Nanobody changes against a HicA family toxin

The target was a type II toxin-antitoxin system HicA family toxin from an unclassified Methanoculleus.

Target sequence: MSRRPANRKARYHQISSTRSISLPRHPVVSGFETIKALKKLGFSFLRQVGSHVQMRKVVEGRRLRVTIPLHDELSTATLNTIVTDVAEFEGMTKEQIYDLLR

Starting nanobody, numbered sequentially along the chain: QVQLQESGGGLVQAGGSLRLSCAASGRLDDDYEMGWFRQAPGKEREFVAAVVFILDYSYYADSVKGRFTISRDNAKNTVFLQMNSLKPEDTAVYYCAGARKFRIKESEEAFDYWGKGTQVTVSS

All structures and effects on binding below came from computation, not measurement.

1. Relative to the starting design, the first parent, D31L/I54W/F102W was predicted to bind far worse. Binder Asp31 in CDR1 had lain against target Phe32 and formed a salt bridge with Lys36. Binder Ile54 in CDR2 had touched target Lys36 and Lys39, and binder Phe102 in CDR3 had met target Phe32 and Ile35. The mutant could not be placed reliably. Removing a charge pair while crowding this helix with tryptophans may have spoiled the fit.

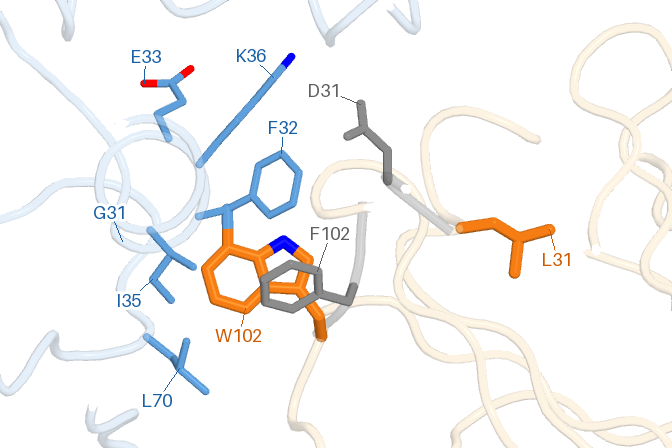
F102W and D31L near target Phe32, Ile35 and Lys36, with old side chains gray, new ones orange and target residues blue. Only one of the repeated predictions is pictured each time, with dashes for its possible hydrogen bonds; the description keeps to bonds found in a majority of the models.

2. Y57H/K101V/F102L seemed to diminish predicted affinity. Binder His57 kept the tyrosine's contact with target Phe45 but lost Gln48, hydrogen bond included. Binder Val101 no longer reached target Phe32, and binder Leu102 kept Phe32 while trading Ile35 for Leu70. Binder Asp31 also lost its packing against target Lys36. The shorter side chains probably covered the helix less well. The parent was kept.

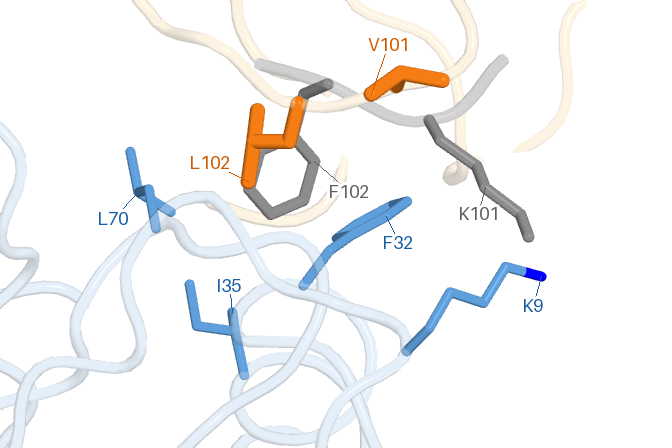
F102L and K101V near target Phe32, Ile35 and Leu70.

3. With D31Y/L55M/I104L, the modelled binder held the target far less firmly. In the parent, binder Leu55 had rested on target Ile35 and Phe45, and binder Ile104 on target Gln48 and Leu70. No trustworthy complex emerged. Since both positions stayed hydrophobic, losing the charge of binder Asp31 was a plausible cause, though it was not tested alone.

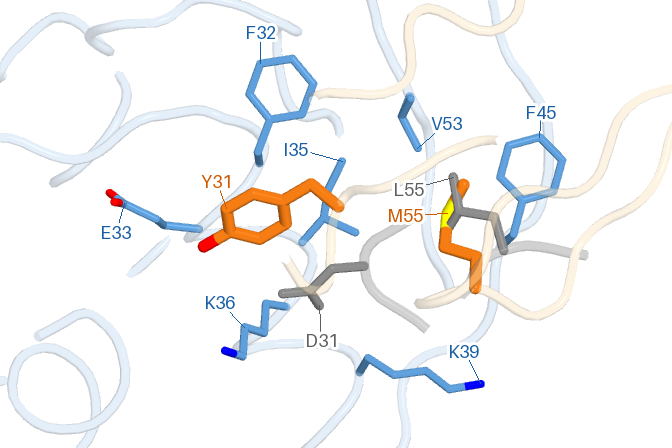
L55M and D31Y near target Phe32, Ile35, Lys36 and Phe45.

4. Had I54Q/L55M/F102M been adopted, the target was expected to be held far more weakly. Binder Ile54, Leu55 and Phe102 had together covered the target helix from Phe32 to Lys39. Their replacements were more flexible, and glutamine was also polar, so a well-shaped hydrophobic face may have been lost. The mutant's position was too uncertain to confirm this.

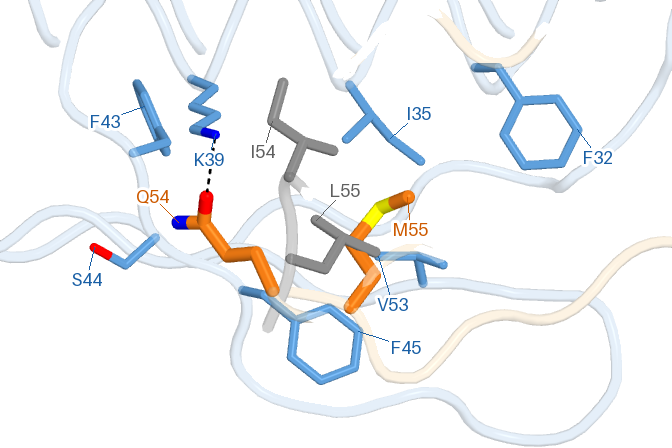
L55M and I54Q near target Ile35, Lys39 and Phe45.

5. Mutant R100A/I104V/Y113L received a computed verdict of strongly destabilizing for binding. Binder Arg100 had only grazed target Phe32, and binder Tyr113 had made no lasting contact. Valine shortened the side chain facing target Gln48 and Leu70. Without a dependable model of the mutant complex, the contacts did not explain so large a loss. The starting design remained the parent.

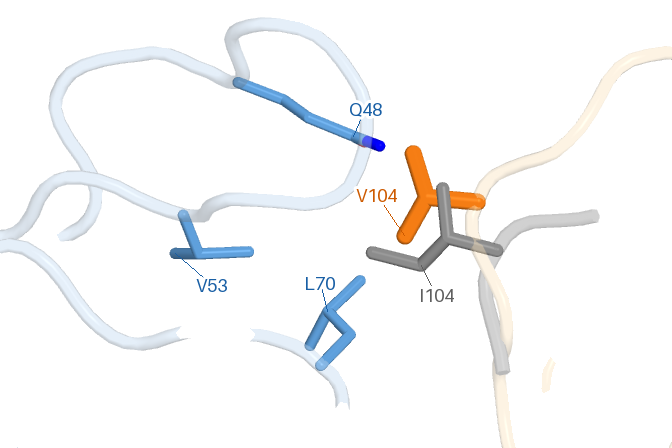
I104V near target Gln48, Val53 and Leu70.

6. If L55F/Y57H/I104W were made, the prediction indicated, binding would be improved. Binder Phe55 kept target Ile35 and Phe45 and added target Lys39 and Met55. Binder Trp104 kept target Gln48 and Leu70, extended to Phe45 and Val53, and hydrogen-bonded to Gln48, which binder His57 no longer reached. Binder Lys105 also settled against target Leu70 and hydrogen-bonded to its backbone. The larger rings probably filled the hydrophobic surface between helix and strands more completely. This mutant became the parent.

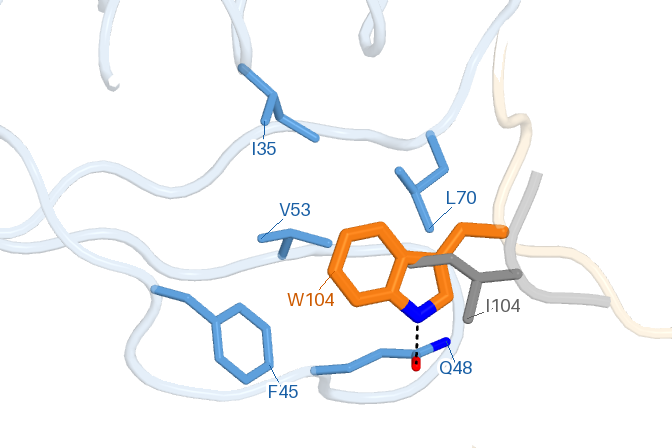
I104W near target Phe45, Gln48, Val53 and Leu70.

7. Relative to the new parent, I54Y/F55V/F102W was predicted to bind far worse. Binder Val55 retained only target Phe45, giving up Ile35, Lys39 and Met55, and binder Lys105 left target Leu70. Binder Trp102 reached nothing that phenylalanine had not. New hydrogen bonds joined binder Tyr54 to target Lys36 and Lys39, and binder His57 to target Gln48, but apparently could not make up for the lost packing.

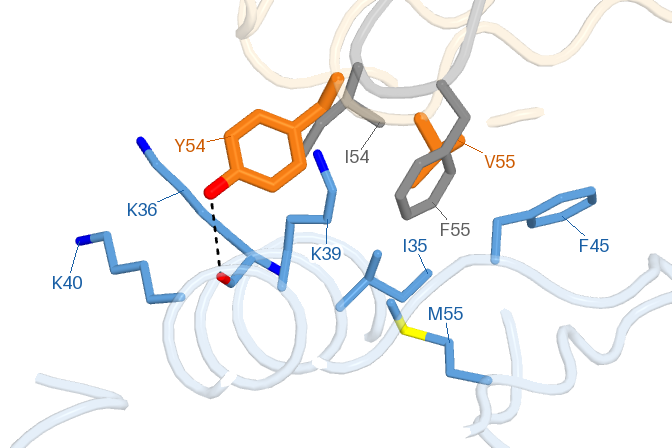
I54Y and F55V near target Ile35, Lys36, Lys39 and Phe45.

8. K101R/K105S/A110R seemed to enhance predicted affinity. Where lysine had only touched target Phe32, binder Arg101 added a hydrogen bond to Ser30 and a salt bridge to Glu33. Binder Arg110, replacing a noncontacting alanine, paired with target Asp72, as did binder Arg103, and binder Phe102 gained target Lys36. Binder Ser105 let go of target Leu70, and binder Trp104 lost its hydrogen bond to target Gln48. Engaging the acidic residues beside the hydrophobic patch probably outweighed these losses. All three changes were carried forward.

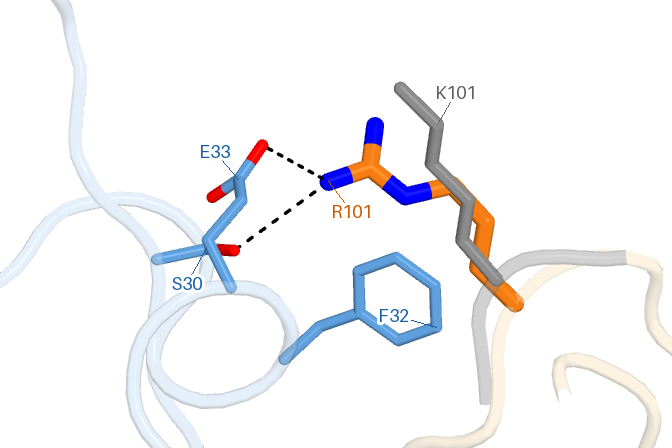
K101R near target Ser30, Phe32 and Glu33.

9. With H57V/R101K, the modelled binder held the target less firmly. Binder Val57 touched target Phe45 as histidine had. Binder Lys101 kept target Phe32 but lost Ser30 and Glu33, and binder Phe102 lost target Lys36. This suggested that positive charge alone was insufficient at 101, where arginine's longer reach and forked hydrogen-bonding group may have mattered, although a cost from valine could not be excluded.

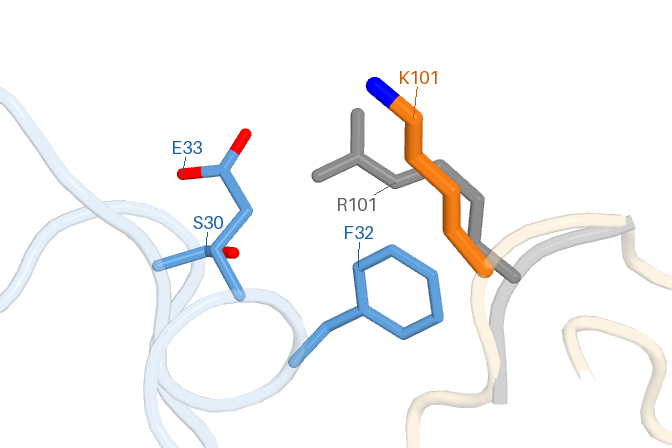
R101K near target Ser30, Phe32 and Glu33.

10. Had F55L/W104I/R110Y been adopted, a far weaker hold on the target was expected. Binder Leu55 lost target Lys39 and Met55, binder Ile104 lost target Phe45 and Val53, and uncharged binder Tyr110 left target Asp72. The salt bridge from binder Arg101 to target Glu33 also disappeared. Thinner packing and lost charge pairs probably both contributed, despite a new hydrogen bond between binder His57 and target Gln48.

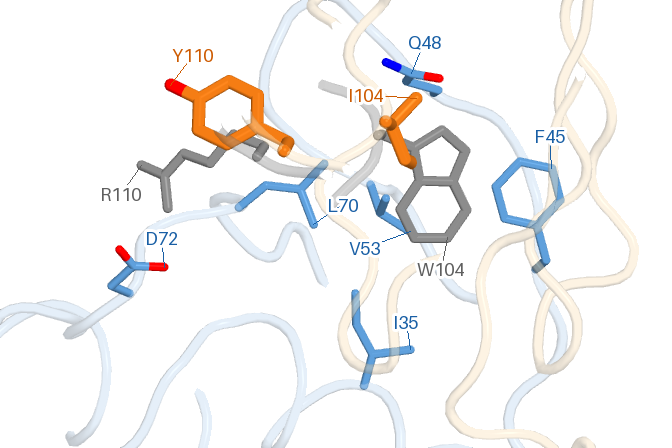
W104I and R110Y near target Phe45, Val53, Leu70 and Asp72.

11. For mutant D31S/R110K, the computed verdict was severely destabilizing for binding. In the parent, binder Asp31 had paired with target Lys36, and binder Arg110 with target Asp72. The mutant found no convincing position. Serine removed a charge whereas lysine preserved one, which pointed toward position 31, but lysine might also have been a poor substitute for arginine.

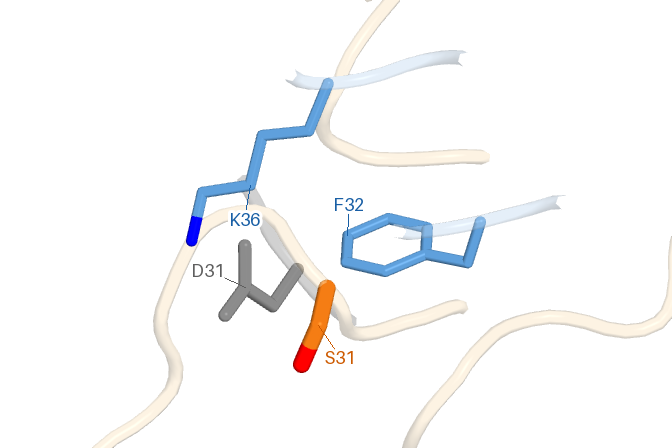
D31S near target Phe32 and Lys36.

12. If H57Y/R103Y/W104V were made, predicted binding would be compromised. The binder shifted on the target. Its Val104 touched only target Gln48, with a backbone hydrogen bond, and its Tyr103 exchanged the salt bridge to target Asp72 for contacts with Gly50 and Ser51. Binder Tyr57 stayed on target Phe45, while binder Phe55 lost target Lys39 and binder Arg101 lost target Ser30. The tryptophan and the charge pair may have been holding CDR3 in register. The parent was kept.

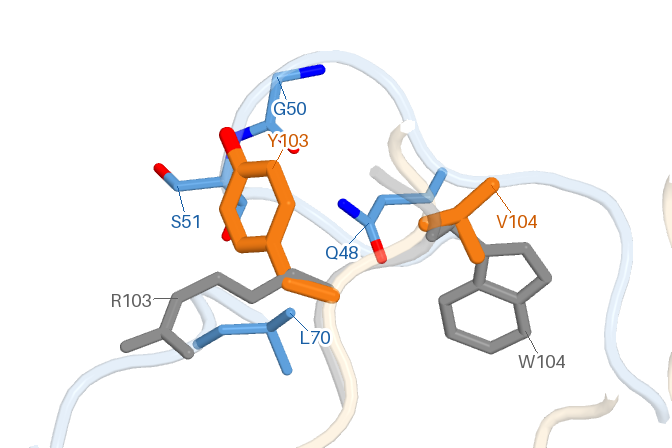
W104V and R103Y near target Gln48, Gly50 and Ser51, with the parent laid onto the mutant's pose.

13. Relative to the parent, R101K/W104G/R110A was predicted to bind far worse. Glycine removed the ring that had spanned target Phe45, Gln48, Val53 and Leu70, and alanine removed a partner of target Asp72. Lysine at binder position 101 had already failed to engage target Glu33. The mutant's contacts could not be assigned, but CDR3 had probably lost too much of its grip at once.

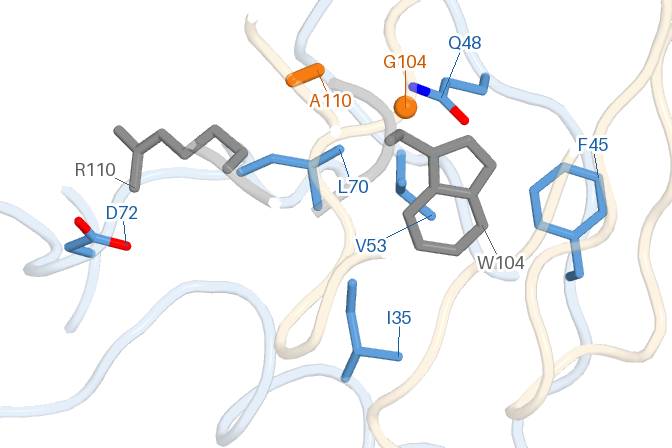
W104G and R110A near target Phe45, Val53, Leu70 and Asp72.

14. I54T/F55Y/R101L seemed to diminish predicted affinity sharply. Binder Leu101 kept target Phe32 but could not bond to Ser30 or Glu33. The binder moved: its Thr54 now met target Phe32 and Ile35, and its Tyr55 left target Lys39 and Met55 for Phe32, Gln48, Val53 and Leu70. Binder Asp56 gained a salt bridge to target Lys39, but binder Asp31 and Phe102 both came off target Phe32. The added hydroxyl may have suited the original site poorly, and the new contacts apparently did not compensate.

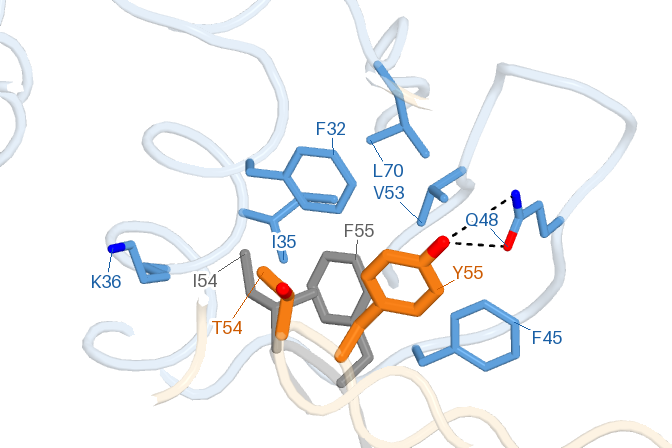
F55Y and I54T near target Phe32, Ile35, Phe45 and Gln48, with the parent laid onto the mutant's pose.

15. With A99T/F111Y, the modelled binder held the target more firmly. Neither CDR3 position touched the target consistently, before or after, so the contacts did not explain the gain. Each change added a hydroxyl group, which might have helped support the loop from within. This mutant became the parent.

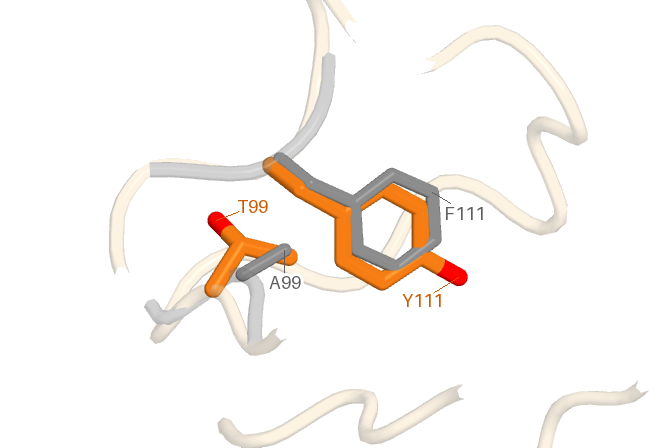
A99T and F111Y, with no target residue close enough to be drawn.

16. Had F55I/W104V/R110K been adopted, the target was expected to be held far more loosely. Binder Phe55 and Trp104 had shared target Phe45 and covered the surface around it, while binder Arg110 had paired with target Asp72. The mutant gave no reliable arrangement. Small branched side chains, though hydrophobic, probably could not replace the broad rings, and lysine's effect could not be separated.

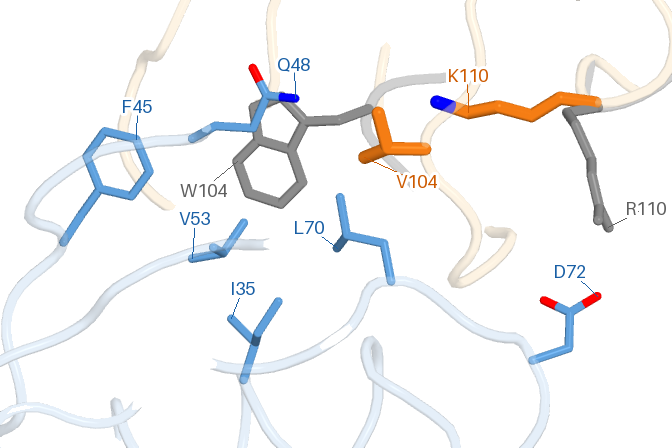
W104V and R110K near target Phe45, Leu70 and Asp72, with the mutant laid onto the parent's pose.

17. Mutant F55Y/R100Q/R103Y drew a computed verdict of strongly destabilizing for binding. The changes added a hydroxyl to the ring facing target Ile35, Phe45 and Met55, replaced an arginine that had brushed target Phe32, and removed a partner of target Asp72. Where the mutant sat was unclear. Burying a polar group or losing positive charge could each have contributed. The parent was kept.

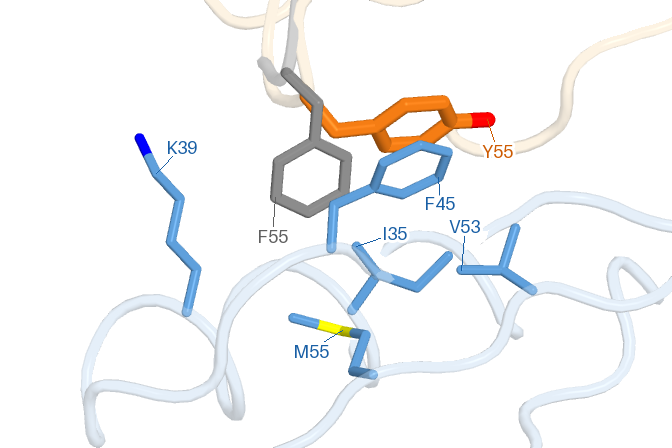
F55Y near target Ile35, Lys39, Phe45 and Met55, with the mutant laid onto the parent's pose.

The best design was mutant 15, which carried L55F/Y57H/A99T/K101R/I104W/K105S/A110R/F111Y and was predicted to bind far better than the start. Its interface was modelled with confidence and also included a salt bridge from binder Asp30 to target Lys39.

Final sequence: QVQLQESGGGLVQAGGSLRLSCAASGRLDDDYEMGWFRQAPGKEREFVAAVVFIFDHSYYADSVKGRFTISRDNAKNTVFLQMNSLKPEDTAVYYCAGTRRFRWSESEERYDYWGKGTQVTVSS

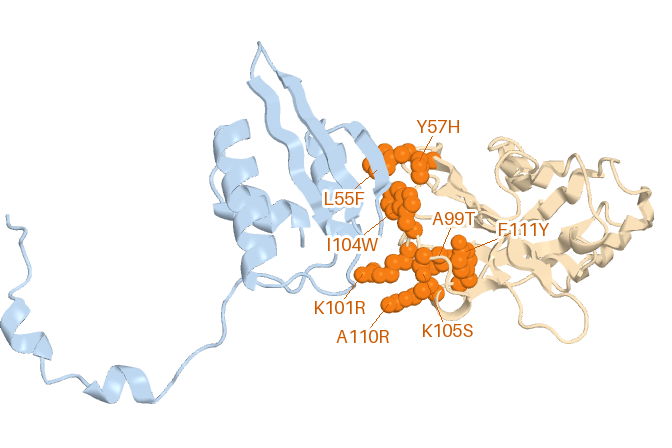
The whole final complex, with the target pale blue, the binder pale orange and side chains that differ from the start as orange spheres.

The predictions favored an aromatic centre bordered by complementary charges, although changes always came in groups, so individual preferences were inferred. At the centre, binder Phe55 and Trp104 covered target Ile35, Phe45, Val53, Met55 and Leu70, while binder Phe102 and Ile54 lay along the helix from target Phe32 to Lys39. At the border, the favored residues were binder Asp30 and Asp31 opposite target Lys39 and Lys36, binder Arg101 opposite target Ser30 and Glu33, and binder Arg103 and Arg110 opposite target Asp72. Histidine sufficed at binder position 57, and the pair Thr99 and Tyr111 helped without steady target contact.

The predictions argued against mutants that shrank binder position 55 or 104, put tyrosine at 55, removed Asp31, or replaced the interface arginines, even with lysine. Bulk was not a general remedy, since every mutant that altered binder Ile54 or Phe102 fared worse, including those with larger rings. New hydrogen bonds did not rescue mutants that gave up central packing or the surrounding charge pairs.